# Designing a minibinder for a carboxypeptidase-like regulatory domain

A lone phenylalanine lay on a strand of the target site, near a loop bearing an isoleucine. The target was a carboxypeptidase-like regulatory domain-containing protein from Gemmatimonadota, and the binder was a helical protein of 84 residues. All structures and binding outcomes here were predicted, not measured.

Target sequence: MRRRAAALAGAALLAGCGGEKAPGRIVGDAFLAQNIDQQVNLAGLPVHLLRTEETLDSTLAPLCPPRGPGGTPPPPEAWASGWHARKAVLRPLVLRSVATDEQARFAIDSVAPGQYLLWADTTLSGKRWTWLEPVRVRAGDTLRVNLTNDNPDENPLRCGPSAG

Starting binder: QREPSLDELLAELRRYARENESGNSSSSRVSSELIRKMRRVARRSGDESLQKAVARLRGGISKEQLAALFAQFRLQRRRQEEAQ

Predicted complex (target, then binder):
């Protein structure tokens, strides 16, 4: 005789799951300021939200072109190769992409709380500008992150002085 | 002590930029008081890029840095106006 008393499984006592967090939002502006009266708004700029990886700097470091004997600068094609390889490293990390609007504003909605990178590239007046900006998204918050000449990635191919 | 307003900070930054355009070829020097005002307004804004940009200031500011900081504080004013 099998007796299974299933009755008191207390449907009324289930608490919510817990652990789900309200999504956040990232908003920002992208521009390059030349002086207090002049700036270039970066309309139509693709902005990518990336997951983070602990090994990213190690993966990027081999992309720095080696100098020749006596410190001879690397040729332009070695730099171009490094830049292509950098994009190949970053592209698999992309979770979402948006573009800045005509006012150079962007928004990334419904972002799970956590740590990310914002990636963007552009060229202005023959100079490459790149951002790889760390961001932390908090539950239910709107995080404002601008992409400007104050926060470019200053060492995108991770060229060192000498490694210590 | 009264909290610095965004409009007052913008006026002060504009004045500072004009004074430092007129003859100094080295990087502009920024007073400790102005840096503290920028930090307070940036914290109040919730703009992490702006907070990080102000935190990078070390005693000098390039003309491009000043211009980018000014533009970011001006965006905060416009957003305050939009929220009303």

Each mutant was made from the running best and compared with it. Substitutions always refer to the binder.

## 1. Arg79 to Tyr

Arg79, on helix 4, formed a salt bridge with target Asp29 but lay near the positive charges of target Arg105 and Arg144. What the substitution produced was tighter predicted binding, and it was carried forward. Tyrosine packed against and hydrogen-bonded to both Asp29 and Arg144, probably relieving repulsion while keeping a polar link.

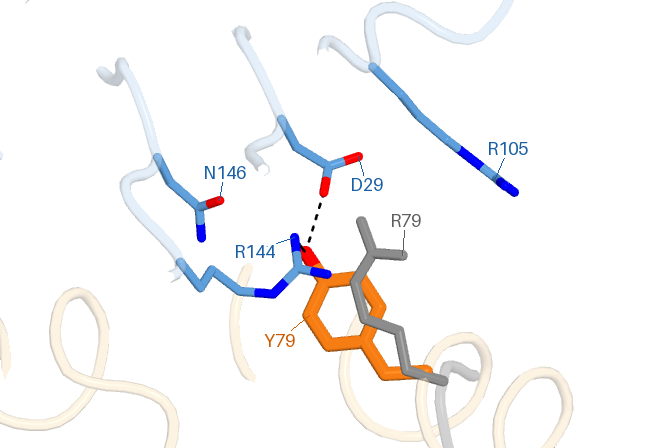
Arg79 to Tyr near target Asp29, Arg105 and Arg144, with the old side chain gray, the new one orange and target residues blue. Each close-up shows one of several predicted models, with close polar atoms joined by dashes; the text follows the consensus of the predictions, so the two can differ.

## 2. Glu48 to Gln, Ala67 to Leu, Tyr79 to Arg

Glu48, on helix 3, paired with target Arg138 and touched Leu143. Ala67, on helix 4, met target Ala33 and Asn35, while Tyr79 linked Asp29 and Arg144. The mutant was predicted to bind worse. Gln48 lost the salt bridge, Leu67 lay against Asn35 and Ile36, and Arg79 returned among like charges. That repulsion plausibly contributed, given mutant 1.

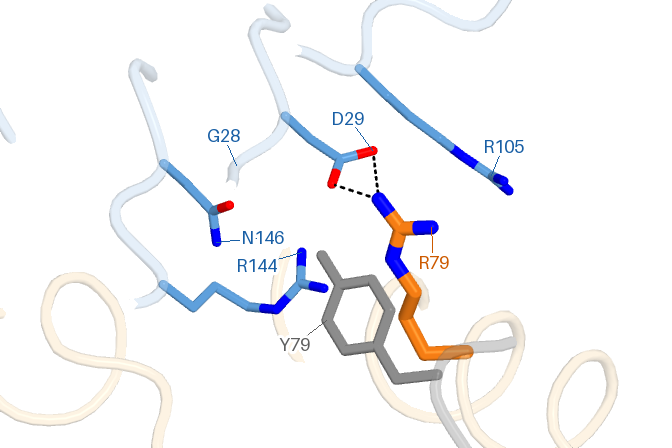
Tyr79 to Arg near target Asp29, Arg105 and Arg144.

## 3. Asp47 to Pro, Leu75 to Gln

Asp47, in the loop before helix 3, rested on target Arg144; Leu75, on helix 4, covered target Asp29 and Phe31. The outcome was a large predicted loss of binding, with no reliable placement of the binder. Proline may have distorted the loop, or polar glutamine may have suited the aromatic ring poorly.

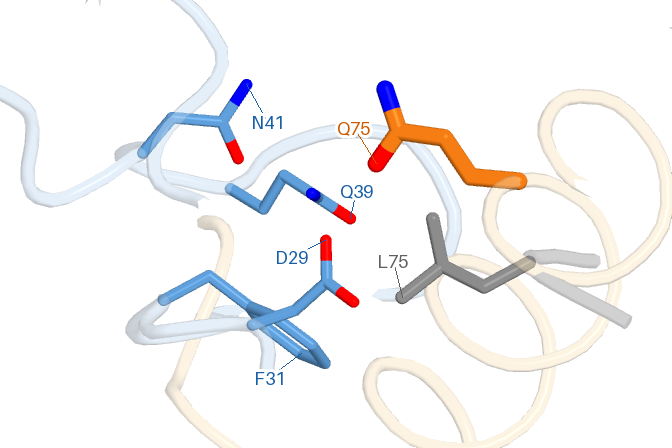
Leu75 to Gln near target Asp29 and Phe31, overlaid on the earlier pose.

## 4. Leu13 to Ala, Ser49 to Thr, Arg56 to Val

Leu13, on helix 1, grazed target Ile36. On helix 3, Ser49 hydrogen-bonded to the backbone of target Arg144 and Asn146, and Arg56 paired with Asp150. These substitutions produced much weaker predicted binding. Thr49 kept only the Arg144 bond, and Val56 had no lasting contact. Those losses may explain the result, although Ala13 could also have loosened the fold.

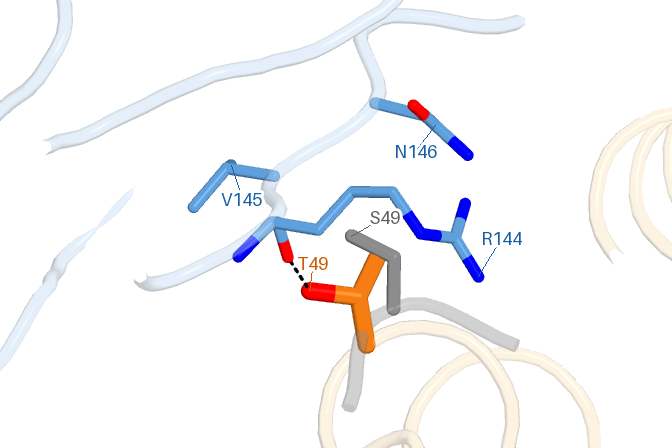
Ser49 to Thr beside target Arg144, Val145 and Asn146.

## 5. Ala67 to Gly, Ala71 to Gly

These alanines lay a turn apart on helix 4, the first against target Ala33 and Asn35, the second against Phe31. The mutant was predicted to bind better and became the running best. The glycines only brushed the target, but binder Glu64 now packed against target Gln34. Glycine usually destabilizes helices; here, removing the methyl groups may have let the helix settle closer.

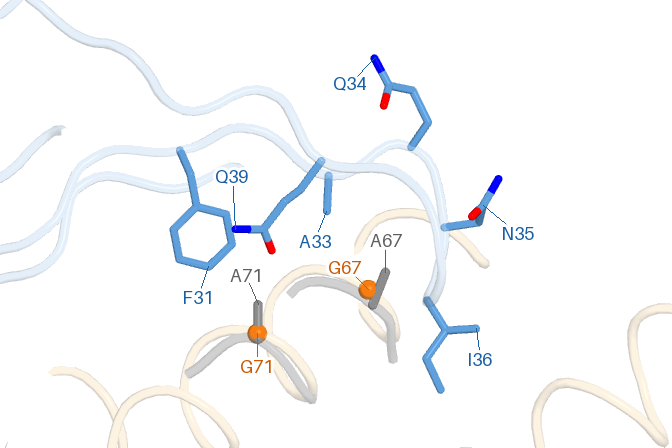
Ala67 to Gly and Ala71 to Gly facing target Phe31, Ala33, Asn35 and Ile36.

## 6. Ala17 to Leu, Tyr79 to Leu, Glu82 to Asn

Ala17, on helix 1, touched target Ile36. Tyr79 linked target Asp29 and Arg144, and Glu82, late in helix 4, paired with Arg105. The outcome was a large loss of predicted binding. Leu17 still met Ile36, Leu79 kept only its packing on Arg144, and Asn82 lost the salt bridge. That missing charge pair was one plausible cause.

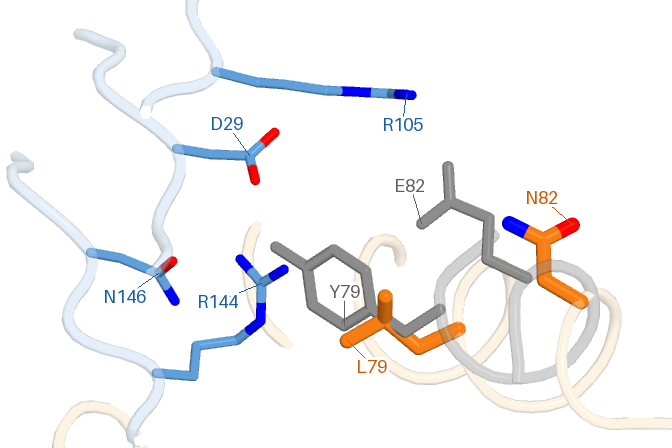
Tyr79 to Leu and Glu82 to Asn near target Asp29, Arg105 and Arg144.

## 7. Asp47 to Trp, Arg56 to Ser, Arg78 to Asn

Asp47 lay against target Arg144, and Arg56 skimmed Glu133, Asp150 and Asn151. Arg78, on helix 4, paired with target Asp29 and packed against Arg105. Predicted binding was far weaker, and no convincing complex emerged. Charged residues had gone from separate parts of the interface, so none could be singled out.

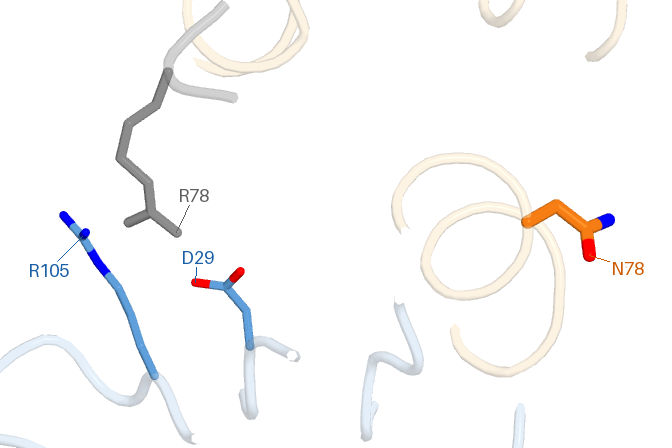
Arg78 to Asn near target Asp29 and Arg105, overlaid on the earlier pose.

## 8. Glu48 to Phe, Phe70 to Tyr

Glu48 touched target Leu143, and Phe70, on helix 4, touched Ile36. The mutant was predicted to bind no differently, so the running best stood. Both new rings kept the same partners, suggesting that these nonpolar contacts accepted more than one side chain.

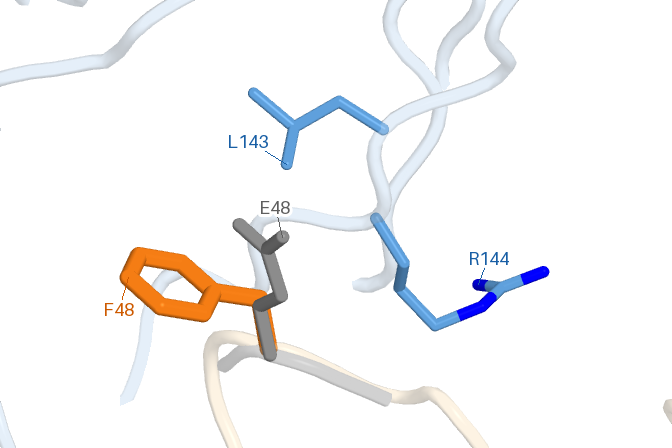
Glu48 to Phe beside target Leu143 and Arg144.

## 9. Leu13 to Met, Glu48 to Asp, Tyr79 to Leu

Leu13 grazed target Ile36, Glu48 met Leu143, and Tyr79 bonded to Asp29 and Arg144. The outcome was no real change in predicted binding. Met13 and Asp48 kept their contacts, while Leu79 packed on Arg144 without hydrogen bonds. Tyrosine's hydroxyl therefore seemed dispensable, pointing to position 17 or 82 in mutant 6.

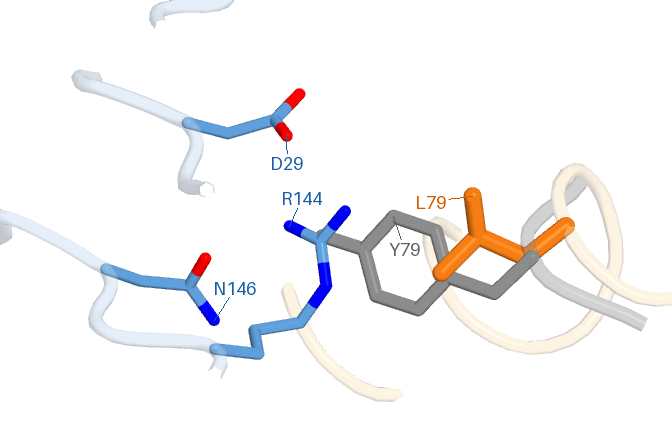
Tyr79 to Leu near target Asp29, Arg144 and Asn146.

## 10. Arg56 to Leu, Glu82 to Phe

Arg56 lightly touched target Glu133, Asp150 and Asn151, while Glu82 paired with Arg105. The substitutions produced weaker predicted binding. Neither hydrophobic replacement found a steady partner, probably because each faced a charged surface that the original side chain had complemented.

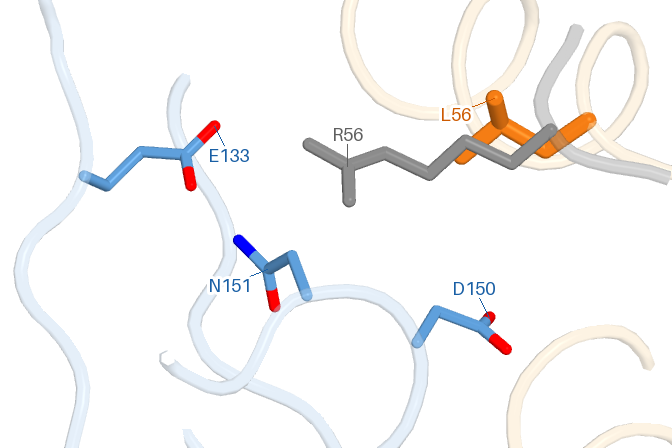
Arg56 to Leu near target Glu133, Asp150 and Asn151.

## 11. Phe70 to Tyr

Phe70 packed against target Ile36. With this substitution alone, the binder was predicted to bind about as before. Tyrosine made the same contact, and its hydroxyl apparently added nothing.

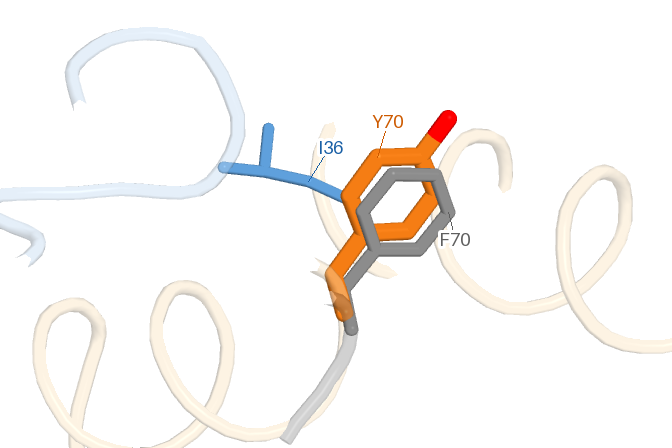
Phe70 to Tyr against target Ile36.

## 12. Glu48 to Phe, Gln72 to Met, Leu75 to Ile

Glu48 touched target Leu143. Gln72, on helix 4, met target Phe31 and Thr148 and hydrogen-bonded to Asn146 and Asp150; Leu75 covered Asp29 and Phe31. The outcome was a gain in predicted binding, and all three substitutions were carried forward.

Phe48 spanned Leu143 and Val145, its backbone hydrogen-bonding to that of Arg144. Met72 packed against Phe31 and Asn146, and Ile75 kept leucine's partners. Better nonpolar packing may have outweighed the hydrogen bonds lost at positions 72 and 79. Phe48 had not helped in mutant 8, so the gain probably needed at least one of its companions.

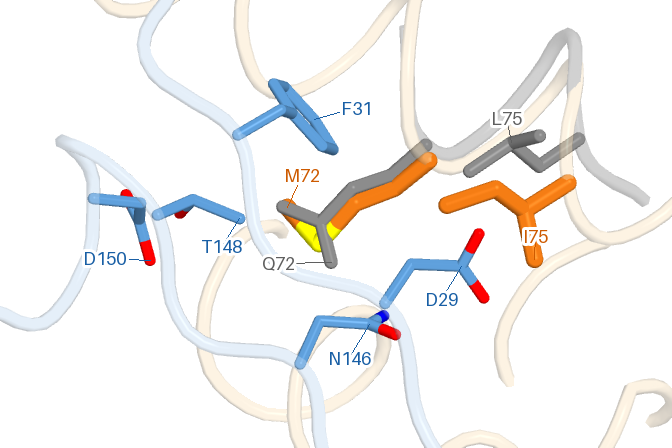
Gln72 to Met and Leu75 to Ile near target Asp29, Phe31 and Asn146.

## 13. Arg14 to Glu, Lys63 to Ala

Arg14, on helix 1, touched target Ile36 and paired with Asp37. Lys63, on helix 4, brushed target Gln34, Asn35 and Ile36. Predicted binding was essentially unaltered, and the running best stood. Glu14 still touched Ile36, while binder Arg18 took over the salt bridge, perhaps compensating for the charge reversal.

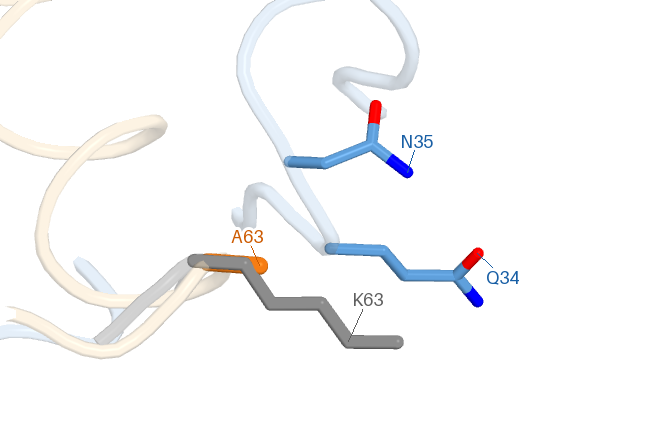
Lys63 to Ala near target Gln34 and Asn35.

## 14. Arg14 to Lys

Arg14 contacted target Ile36 and Asp37. The lysine mutant was predicted to bind no differently. It retained the packing without the salt bridge, suggesting that this charge pair contributed little.

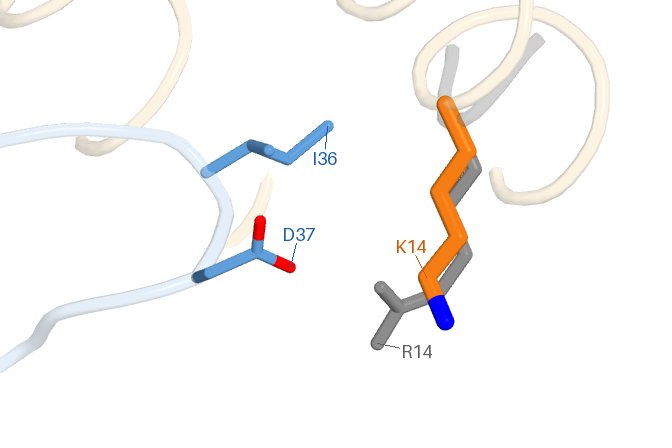
Arg14 to Lys near target Ile36 and Asp37.

## 15. Gly67 to Leu, Ala68 to Trp

Gly67 skimmed target Phe31, Ala33, Asn35 and Ile36; neighboring Ala68 skimmed Phe31, Ala33 and the Thr148 to Asp150 stretch. The outcome was a large predicted loss, with no dependable binding geometry. Bulky side chains probably could not fit where helix 4 ran close to the target. Leu67 had still docked in mutant 2, so tryptophan may have been the greater obstacle.

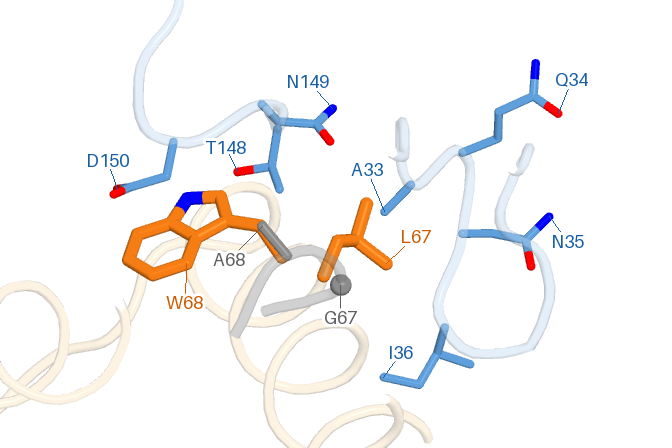
Gly67 to Leu and Ala68 to Trp near target Ala33, Asn35 and Asn149.

## 16. Ser49 to Thr, Lys52 to Arg

Ser49 packed against target Val145 and Asn146 and bonded to the latter's backbone. Lys52, on helix 3, paired with target Glu133. The substitutions left predicted binding much the same and were not kept. Both preserved their contacts, and Thr49 also bonded to the Asn146 side chain. Threonine alone therefore seemed unlikely to explain mutant 4.

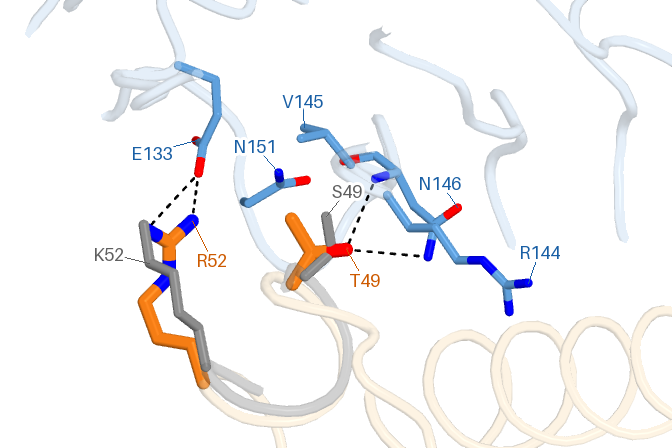
Ser49 to Thr and Lys52 to Arg near target Glu133, Val145 and Asn146.

## 17. Asp47 to Gly, Ser49 to Thr

Asp47 rested on target Arg144 and hydrogen-bonded to Asn146, while Ser49 met Val145 and Asn146. The mutant was predicted to bind far worse and could not be placed reliably. Since Thr49 had just been tolerated, Gly47 was the likelier cause, perhaps through lost contacts and a more flexible loop.

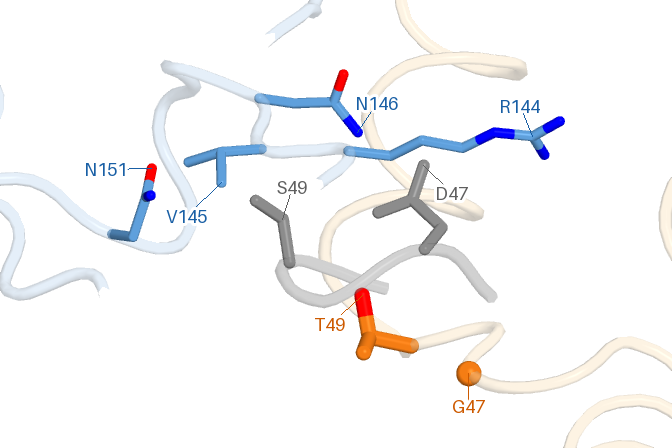
Asp47 to Gly and Ser49 to Thr near target Arg144 and Asn146, overlaid on the earlier pose.

## What the predictions favored

The best design overall was mutant 12, carrying Phe48, Gly67, Gly71, Met72, Ile75 and Tyr79. Its interface was confidently modelled, and it was predicted to bind far better than the start.

Final binder: QREPSLDELLAELRRYARENESGNSSSSRVSSELIRKMRRVARRSGDFSLQKAVARLRGGISKEQLGALFGMFRIQRRYQEEAQ

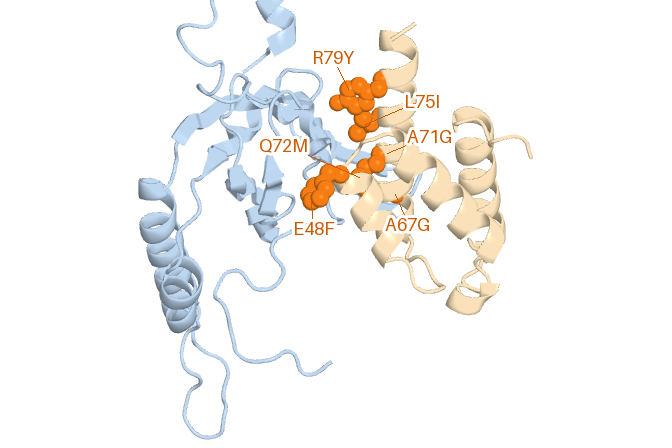
The final complex, with the target pale blue, the binder pale orange and side chains that differ from the start as orange spheres.

Along helix 4, the predictions favored minimal side chains at 67 and 71, nonpolar ones at 72 and 75 against target Phe31, and an aromatic ring at 70 against Ile36. Near target Arg105 and Arg144, position 79 was best left uncharged, with tyrosine or apparently leucine.

Along the target strand from Leu143 to Val145 and the adjoining Asn146, they favored aspartate at 47 and a small hydroxyl side chain at 49, with phenylalanine fitting at 48. Every mutant lacking Asp47, Arg56 or Glu82 fared worse, although each carried other substitutions. Arg56 and Glu82 complemented target Asp150 and Arg105, whereas the salt bridge from position 14 seemed optional. The changes to avoid were removal of those three charged residues, arginine at 79, and bulk at 67 and 68.